User: The site on this target sets a mixed chemical problem. Greasy helix faces lie beside acidic and basic side chains and polar loops, so a binder has to cover oil without burying a charge or a hydrogen-bonding group unpaired. The target is shikimate kinase from Schaalia, from the enzyme family that phosphorylates shikimate on the route to aromatic amino acids. The binder is a nanobody, and numbering runs sequentially along each chain, not by an antibody scheme.

Target sequence: MLTEDSSAVLPQPARSVILIGASATGKTSVGRDLAAQLLVDFLDLDDLVEEALGASMDALVIDDHPELVPTQERLACELLRQERLSADGGAVIALSPSVSIMPTVLGAVREARENGHLVVELYASMSEIARRTGLNAPRAVALGAPRAILARLMEQMRQIHGDVAQVSVDTVGRSTDIISQEVRNSL

Starting nanobody: QVQLVESGGGLVQAGASLRLSCAASGSTSDFPGSIMGWYRQAPGKQRELVAAISIGFDITNYADSVKGRFTISRDRAKNMVYLQMNSLKPEDTAVYYCNFFLFYDTIGKESWGQGTQVTVSS

Computed backbone of the complex, before any changes:
Amino acid sequence: MLTEDSSAVLPQPARSVILIGASATGKTSVGRDLAAQLLVDFLDLDDLVEEALGASMDALVIDDHPELVPTQERLACELLRQERLSADGGAVIALSPSVSIMPTVLGAVREARENGHLVVELYASMSEIARRTGLNAPRAVALGAPRAILARLMEQMRQIHGDVAQVSVDTVGRSTDIISQEVRNSL
Amino acid sequence: QVQLVESGGGLVQAGASLRLSCAASGSTSDFPGSIMGWYRQAPGKQRELVAAISIGFDITNYADSVKGRFTISRDRAKNMVYLQMNSLKPEDTAVYYCNFFLFYDTIGKESWGQGTQVTVSS
Repeated sequence: MLTEDSSAVLPQPARSVILIGASATGKTSVGRDLAAQLLVDFLDLDDLVEEALGASMDALVIDDHPELVPTQERLACELLRQERLSADGGAVIALSPSVSIMPTVLGAVREARENGHLVVELYASMSEIARRTGLNAPRAVALGAPRAILARLMEQMRQIHGDVAQVSVDTVGRSTDIISQEVRNSL
Repeated sequence: QVQLVESGGGLVQAGASLRLSCAASGSTSDFPGSIMGWYRQAPGKQRELVAAISIGFDITNYADSVKGRFTISRDRAKNMVYLQMNSLKPEDTAVYYCNFFLFYDTIGKESWGQGTQVTVSS
């Protein structure tokens, strides 16, 4: 039998970083920068979905592609499998906001947290997100009602993200490198 | 593309009730955080919100003119949104449109039904 000490000296499991949070909070840019600093892969769920379905996310959403939602759920769960998250080196993974609150995916994020991986929420004020996403566009403003429900919806989504995250980072007025450093300091 | 089909409109007398239905179809019609709603447009007036409901959270919003009389609800299994309209008034006469607002990260897109006429006579 190999000695117990030889088995106990195995390298510590890799620790992955899972970025969640509202649209336009910089998950992609922060994620790429952080992954470069940590010398690990950056995996963006939307990029993987686009690759799997052979079309841009804009096209998939606008055209209502029948495999979009099943593919999002499947790939998100695959990215979050413990064997993948613990693989040598780890990874930085960015999840889209709507997918990260699907019950199956949210459960996988919680499991990843329980297994020692870092779940980080990037957030911004709702007025800043509305500005960045164009929700203040004349059409949306002229109708009025989606804005009021969107505000309450975004608040609830932020509650869900904040409850599962170990660290929440305000992105307003801060550069990518400063945000990345704050995330790295939490490892 | 999300498709919306309204039904349930008609001619009724003041004080009556109607129930409008909107069937949504398409893979993105059930995205969490999207919004479905009812808007109405009377002749010569701008289209206005009547009621809206979020997908997945059941957060509702109503125009002041319909609070207490109209109720929006959703049947997730059938992917239907309903507008129960009670105590109808002649002022409620309009074409009623179902709306779906898709909010997916940085993408926002609306889909509209073709509308259903509601006429309330005195």

What are the answers below based on?

Expert: Both the complexes and the verdicts on binding are computed from models; none of it is measured. The starting design is the first running best, and a mutation is carried forward only if its trial is predicted to improve on that.

User: Take alanine 52 to phenylalanine, in CDR2. The alanine rests against target Ile149. Were the binder to carry this mutation, how would it fare relative to the running best?

Expert: Likely on par, so the starting design stays. Phe52 reaches target Ala145 and Pro146 as well as Ile149, but binder Leu102 loses Val61. The extra greasy contact may simply be offset by that loss.

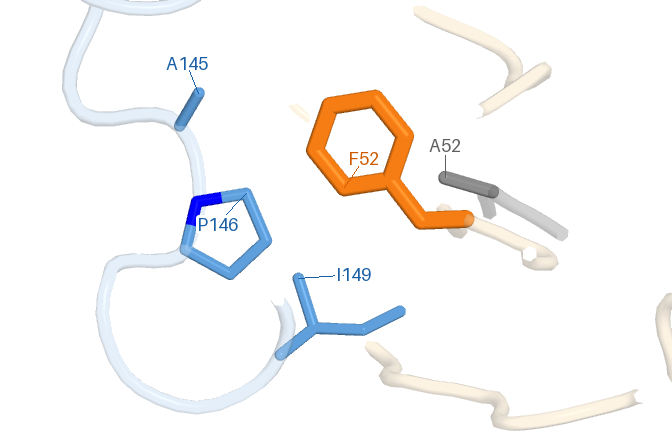
Alanine 52 to phenylalanine, with the old side chain gray, the new one orange, and target Ala145, Pro146 and Ile149 blue. Only one of the repeated predictions is pictured each time, with dashes for its possible hydrogen bonds; the discussion ignores those that don't recur across predictions.

User: In CDR3, Phe103 lies against target Leu135 and Leu150. Is the phenylalanine 103 to tryptophan variant better, worse, or the same for binding?

Expert: The same, by prediction, and the running best is unchanged. Trp103 keeps Leu135 but trades Leu150 for Thr133. Binder Tyr39 and Lys109 gain hydrogen bonds to the target backbone, at Gly144 and Val61, yet the prediction shows no benefit. The contacts don't explain why.

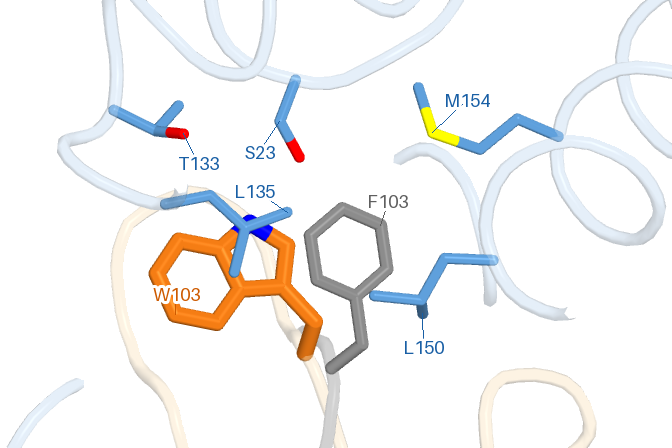
Phenylalanine 103 to tryptophan, beside target Thr133, Leu135 and Leu150.

User: Phe57 in CDR2 covers target Ile101, Leu153, Gln156, Met157 and Ile160. Does phenylalanine 57 to leucine make a weaker or stronger partner?

Expert: Apparently neither, so the starting design remains the reference. Leu57 still covers Ile101, Leu153 and Gln156 but gives up Met157 and Ile160, while binder Ile59 picks up Leu153. A smaller greasy side chain probably still suits this greasy patch.

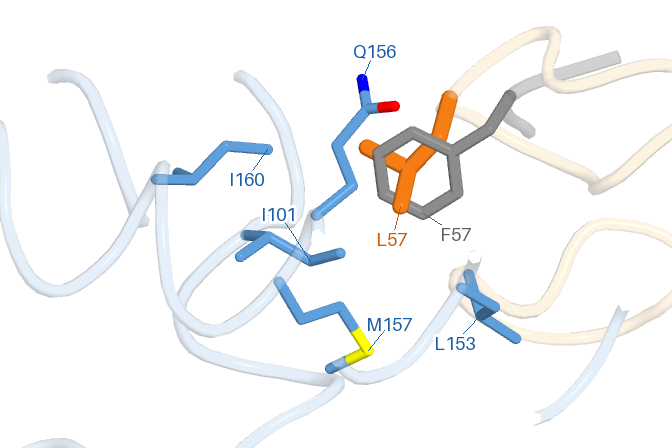
Phenylalanine 57 to leucine, near target Ile101, Leu153, Gln156, Met157 and Ile160.

User: Now a pair: phenylalanine 31 to valine in CDR1, with phenylalanine 103 to tyrosine. Phe31 sits against target Val69, and Phe103 against Leu135 and Leu150. How would the double variant fare?

Expert: Likely on par with the running best, which stays. Val31 only grazes Val69 and Ser98, and Tyr103 makes slight contact with Ser23, Leu150 and Met154. Binder Tyr104 loses its hydrogen bond to target Asp46, while Asp105 gains one to the backbone of Ser98. Those polar changes may offset each other.

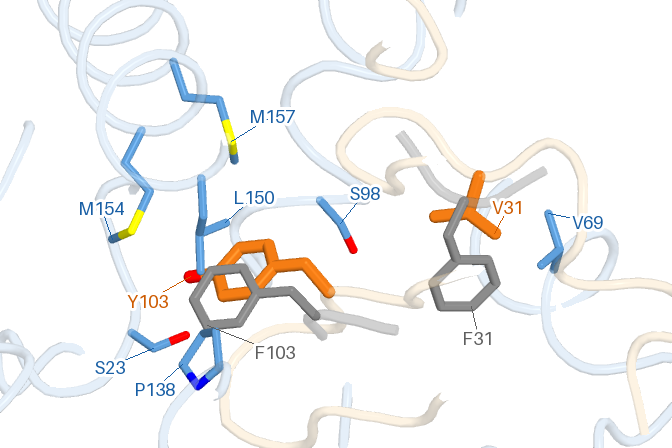
Phenylalanine 31 to valine and phenylalanine 103 to tyrosine, with target Ser23, Val69, Ser98, Leu150 and Met154.

User: Next, phenylalanine 57 to leucine returns with aspartate 105 to glutamate. Phe57 covers the same greasy patch as before. Asp105, in CDR3, hydrogen-bonds target Ser23 through its backbone, touches Pro97 and sits near Asp46, a like charge. Better, worse, or the same?

Expert: The same, as far as the models can tell, and nothing is carried forward. Leu57 holds Ile101, Leu153 and Ile160. Glu105 now reaches Ser23 with its side chain but is still close to Asp46. Because both residues are acidic, the mutation probably leaves that repulsion in place.

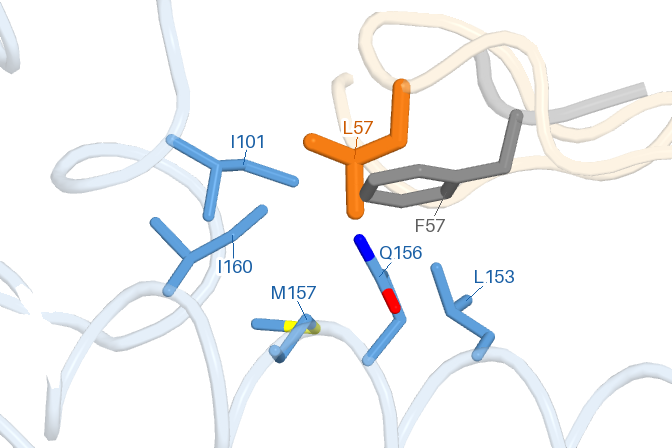
Phenylalanine 57 to leucine, against target Ile101, Leu153, Gln156, Met157 and Ile160.

User: What about phenylalanine 103 to valine with aspartate 105 to tyrosine? The old residues are the ones just described: Phe103 on target Leu135 and Leu150, Asp105 by Ser23, Asp46 and Pro97. Weaker or stronger?

Expert: Neither, it appears, so the starting design holds its place. Val103 keeps Leu150 only. Tyr105 skims Ser23, Asp46, Met57 and Ser96 without a firm contact. Removing the negative charge beside Asp46 may help a little while the lost contacts cost a little, but the pair can't separate the two.

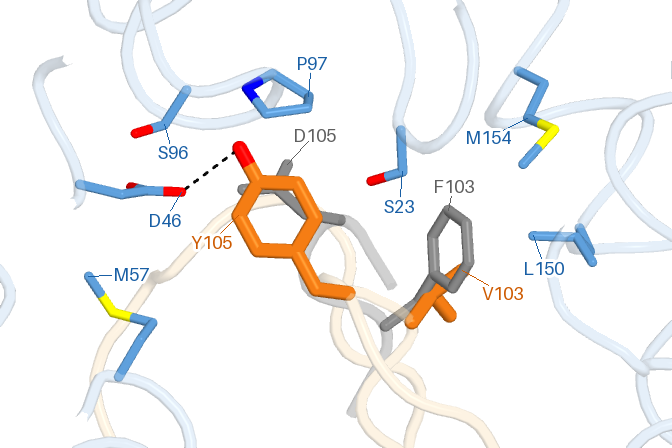
Phenylalanine 103 to valine and aspartate 105 to tyrosine, near target Ser23, Asp46, Met57, Ser96 and Leu150.

User: Consider phenylalanine 57 to leucine with isoleucine 107 to leucine. Ile107, in CDR3, lies against target Asp58 and Val61, and Phe57 covers its usual patch. How would this pair fare?

Expert: Likely on par with the running best, which does not change. Leu57 keeps Ile101, Leu153 and Gln156, and Leu107 keeps Val61 but not Asp58. Both replacements are still greasy, which probably explains the small effect.

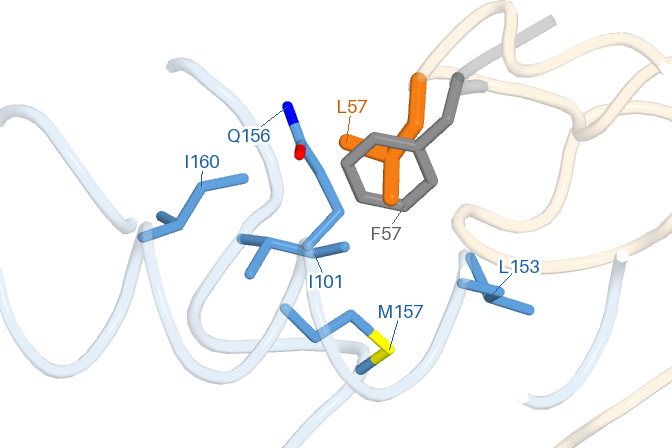
Phenylalanine 57 to leucine, with target Ile101, Leu153, Gln156, Met157 and Ile160.

User: Ile35 in CDR1 touches target Ile149 and Leu150. Is the isoleucine 35 to valine variant better, worse, or the same?

Expert: The same, by prediction; the starting design stays. Val35 keeps Ile149 and lets go of Leu150, while binder Phe31 adds Met102. Valine is only slightly smaller than isoleucine and equally nonpolar, so a small effect is plausible.

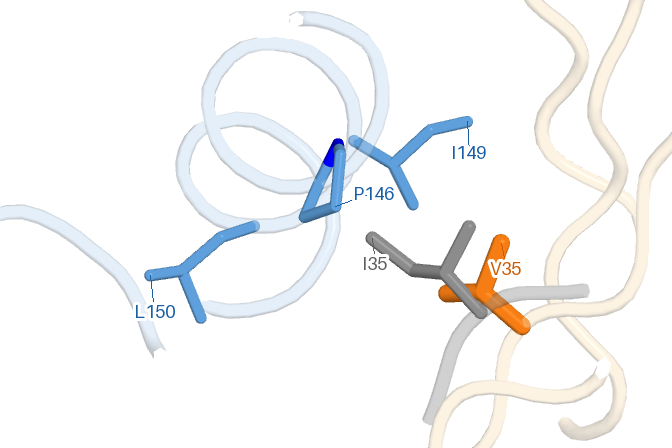
Isoleucine 35 to valine, beside target Pro146, Ile149 and Leu150.

User: Try phenylalanine 31 to isoleucine with phenylalanine 57 to aspartate. Phe31 rests on target Val69, and Phe57 on Ile101, Leu153, Gln156, Met157 and Ile160. Weaker or stronger?

Expert: Weaker, it appears, so both mutations are dropped. The modelled complex gives no trustworthy position for either new side chain, so there are no contacts to compare. An acidic group facing a mostly greasy patch is the likelier culprit, though this pair doesn't isolate it.

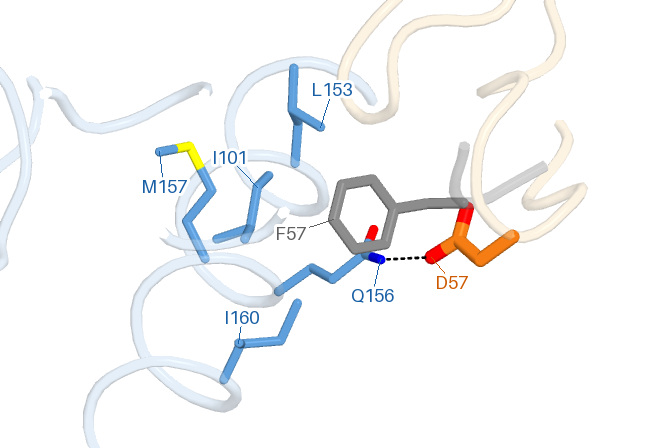
Phenylalanine 57 to aspartate, at target Ile101, Leu153, Gln156, Met157 and Ile160.

User: Ile59 in CDR2 lies against target Arg152 and Gln156. Were isoleucine 59 to become glutamate, how would the binder fare?

Expert: Likely on par with the running best, which stays. Glu59 forms a salt bridge with Arg152 and a hydrogen bond to Gln156, while binder Phe101 loses Leu150. The new polar pairing is probably paid for by lost greasy contact and by stripping water from the charges.

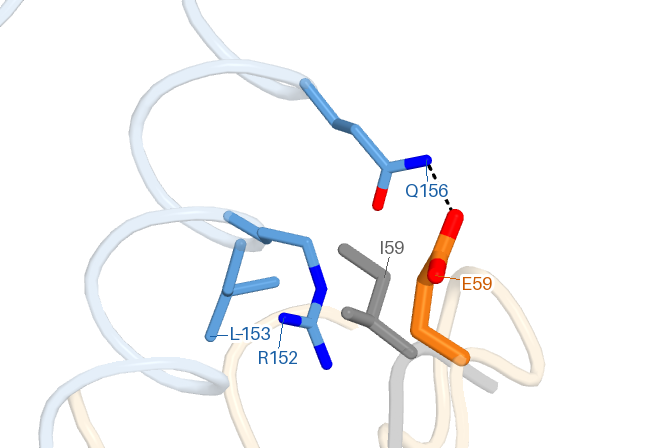
Isoleucine 59 to glutamate, facing target Arg152, Leu153 and Gln156.

User: Now isoleucine 35 to tyrosine with tyrosine 104 to serine. Ile35 touches target Ile149 and Leu150. Tyr104, in CDR3, hydrogen-bonds Asp46, Gln72 and Ser96 and lies against Met57, Val61, Gln72 and Ser98. Better, worse, or the same?

Expert: Worse, by prediction, and the starting design remains. Neither new residue is placed reliably, so the contacts can't settle the matter. Serine is much smaller than tyrosine and has no aromatic ring, so it probably can't replace Tyr104's many contacts, but the change at 35 could also contribute.

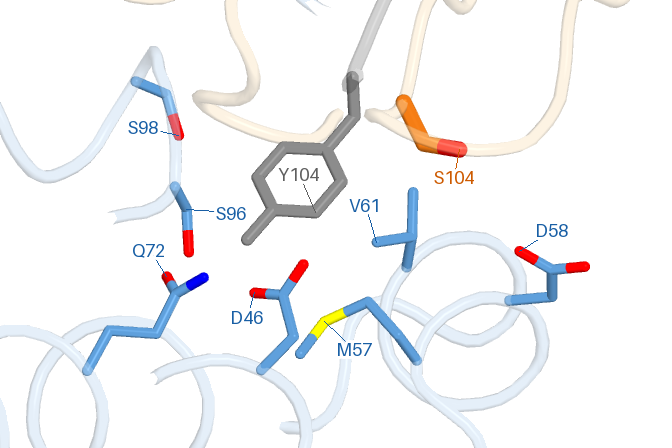
Tyrosine 104 to serine, among target Asp46, Met57, Val61, Gln72, Ser96 and Ser98.

User: Isoleucine 53 to proline comes with glutamate 110 to aspartate. Ile53, in CDR2, only brushes target Ile149; Glu110, in CDR3, only brushes Arg139 and Leu143. Weaker or stronger?

Expert: Far weaker, it appears, so neither is kept. Again the model offers no dependable placement. The old contacts were too slight to account for so large a predicted drop. Proline's rigid backbone may disturb the CDR2 loop, but the pair leaves that unproven.

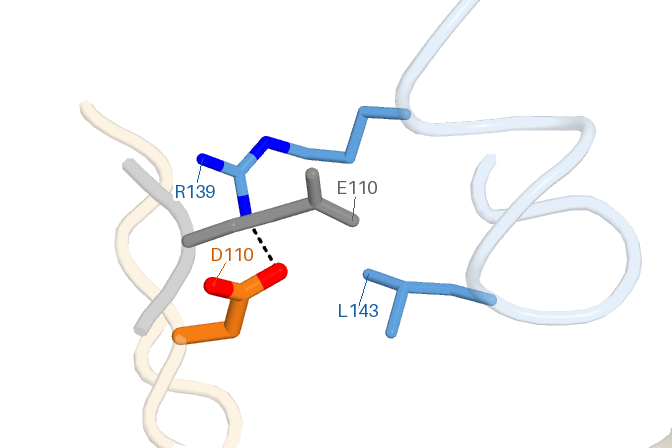
Glutamate 110 to aspartate, near target Arg139 and Leu143.

User: Lys109 in CDR3 lies against target Ile62. How would lysine 109 to alanine fare relative to the running best?

Expert: Likely better, and this single mutation becomes the new running best. Ala109 makes only light contact with Val61 and Ile62, while binder Tyr104 gains Val99. Removing a positive charge from beside a greasy isoleucine probably helps more than the lost contact hurts.

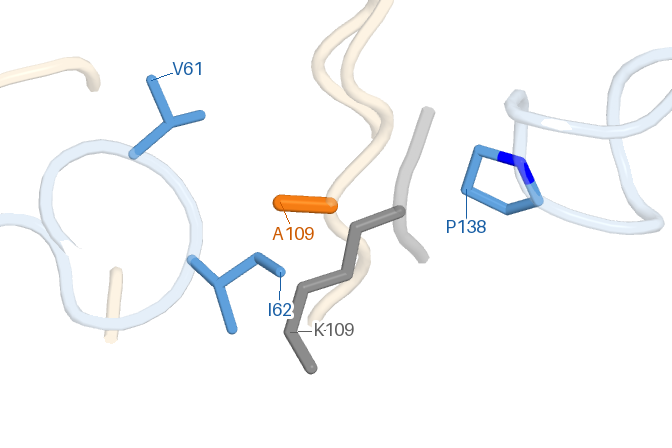
Lysine 109 to alanine, beside target Val61 and Ile62.

User: With Ala109 in place, take phenylalanine 103 to leucine with glycine 108 to methionine. Phe103 now touches target Leu150 and Met154, and Gly108 merely grazes Ile62. Better, worse, or the same?

Expert: Better, by prediction, and both join the running best. Leu103 moves to Thr133, and Met108 lies against Leu135. Binder Asp105 gains a hydrogen bond to the backbone of Ala24, though Tyr104 loses Ser98 and Val99. Methionine offers a greasy side chain where glycine has none, a plausible source of gain, but the two mutations aren't separated.

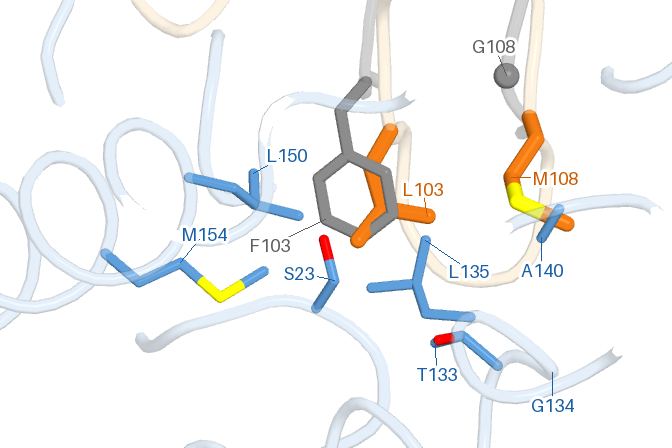
Phenylalanine 103 to leucine and glycine 108 to methionine, with target Thr133, Leu135, Leu150 and Met154.

User: On that design, threonine 28 to leucine joins aspartate 105 to glutamate. Thr28, in CDR1, hydrogen-bonds target Asp64 through both backbone and side chain. Asp105 bonds Ser23 and Ala24 and sits near Asp46. Weaker or stronger?

Expert: Stronger, it appears, so both are carried forward. Leu28 keeps the backbone hydrogen bond to Asp64 and adds greasy contact with Val61. Glu105 keeps its hydrogen bonds and forms a salt bridge with target Lys27, despite still lying near Asp46. That new charge pairing may help, but credit can't be divided within the pair.

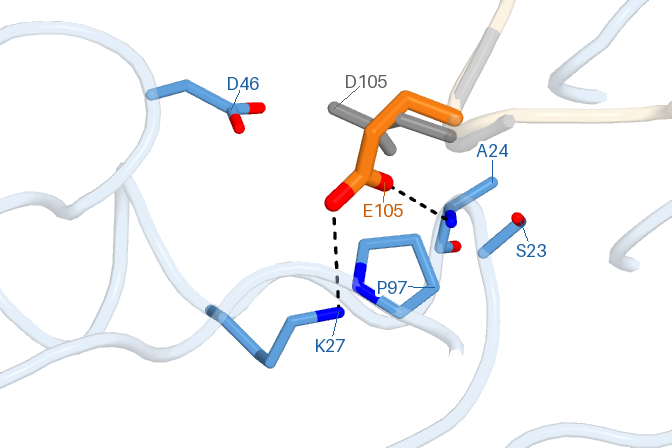
Aspartate 105 to glutamate, among target Ser23, Ala24, Lys27, Asp46 and Pro97.

User: Next, leucine 103 to phenylalanine with tyrosine 104 to methionine. Leu103 bonds target Ser23 through its backbone and touches Thr133. Tyr104 hydrogen-bonds Asp46, Gln72 and Ser96 and lies against Asp46, Met57, Val61, Ser96 and Pro97. How would this pair fare?

Expert: Likely far worse than the running best, which stays. Phe103 covers Thr133, Leu135 and Met154, but Met104 keeps only Val61. Methionine can't replace the hydroxyl's hydrogen bonds, which is probably a large part of the loss, though the pair doesn't prove it.

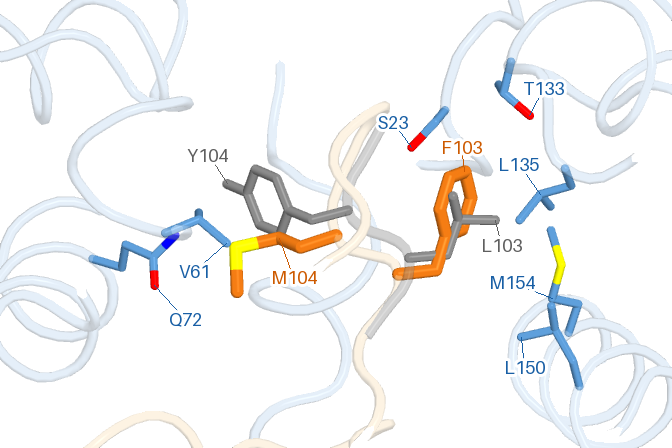
Leucine 103 to phenylalanine and tyrosine 104 to methionine, near target Val61, Gln72, Thr133, Leu135 and Met154.

User: Consider leucine 28 to histidine with glutamate 105 to phenylalanine. Leu28 touches target Val61 and Asp64; Glu105 pairs with Lys27 and bonds Ser23 and Ala24. Better, worse, or the same?

Expert: Far worse, by prediction, so the running best keeps Leu28 and Glu105. His28 actually gains hydrogen bonds, to Asp64 and the backbone of Val61. Phe105 retains only Ala24. Losing the salt bridge and hydrogen bonds at 105 is the likelier cause, but it isn't isolated.

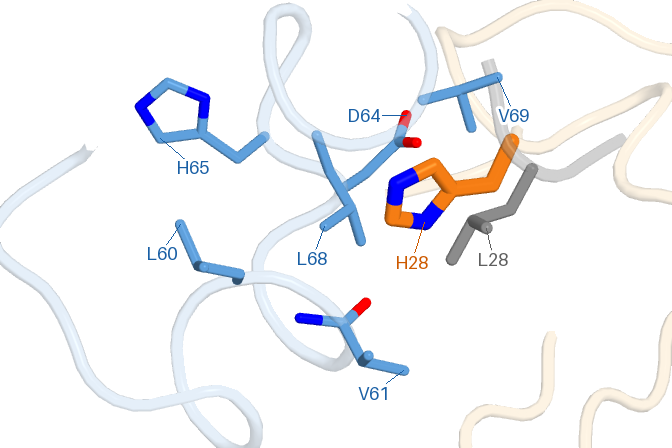
Leucine 28 to histidine, with target Val61, Asp64, His65 and Val69.

User: Asparagine 61 to tyrosine comes with tyrosine 104 to alanine. Asn61, in CDR2, only skims target Ala148, Ile149 and Arg152, while Tyr104 has the broad set of contacts already described. Weaker or stronger?

Expert: Weaker, it appears, and neither is kept. Tyr61 settles more firmly against Ala148 and Ile149, but Ala104 holds only Val61. Alanine has neither the ring nor the hydroxyl, so the gain at 61 probably can't make up for the loss at 104.

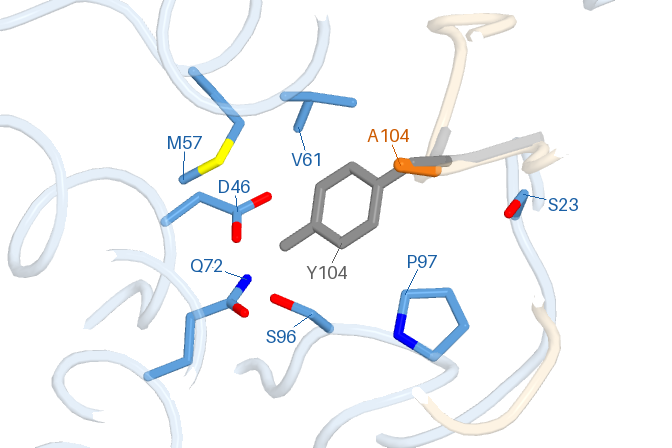
Tyrosine 104 to alanine, among target Asp46, Met57, Val61, Gln72, Ser96 and Pro97.

User: Which design stands as the overall best, and what does it carry?

Expert: It is the running best set by the threonine 28 and aspartate 105 pair. Relative to the start it carries Leu28, Leu103, Glu105, Met108 and Ala109, and it is predicted to bind far better than the starting design.

Final nanobody: QVQLVESGGGLVQAGASLRLSCAASGSLSDFPGSIMGWYRQAPGKQRELVAAISIGFDITNYADSVKGRFTISRDRAKNMVYLQMNSLKPEDTAVYYCNFFLLYETIMAESWGQGTQVTVSS

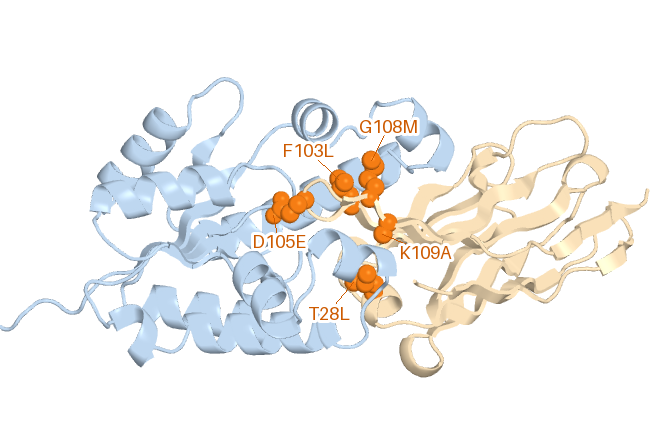
The whole final complex, with the target pale blue, the nanobody pale orange, and the side chains that differ from the start as orange spheres.

User: What, then, does this target want from a binder?

Expert: The predictions most consistently favor a tyrosine at 104, where an aromatic ring and a hydroxyl together meet target Asp46, Gln72, Ser96 and the greasy Met57 and Val61. Serine, methionine and alanine there all come with predicted losses, though always alongside a second mutation.

At 57, facing Ile101, Leu153, Met157 and Ile160, they favor a greasy side chain: leucine matches phenylalanine, while aspartate appears in a losing pair. Position 35 tolerates valine for isoleucine. Position 103 accepts several nonpolar or aromatic residues, so its exact shape seems less critical.

At 105, glutamate can pair with Lys27, but its value seems to depend on context: it brings no gain in an earlier pair and sits in a winning one later. Phenylalanine there accompanies a large predicted loss, although tyrosine was tolerated in the starting background. Leucine at 28 and methionine at 108 also belong to winning pairs, so their own shares remain open.

The clearest single lesson is at 109, where small, neutral alanine is favored over lysine beside Ile62. What the predictions advise against is trimming Tyr104, placing an acid against the patch under 57, or risking proline at 53, with the last two resting on one paired trial each. Extra contact alone is no guide: larger or better-paired side chains at 52 and 59 bring no predicted gain.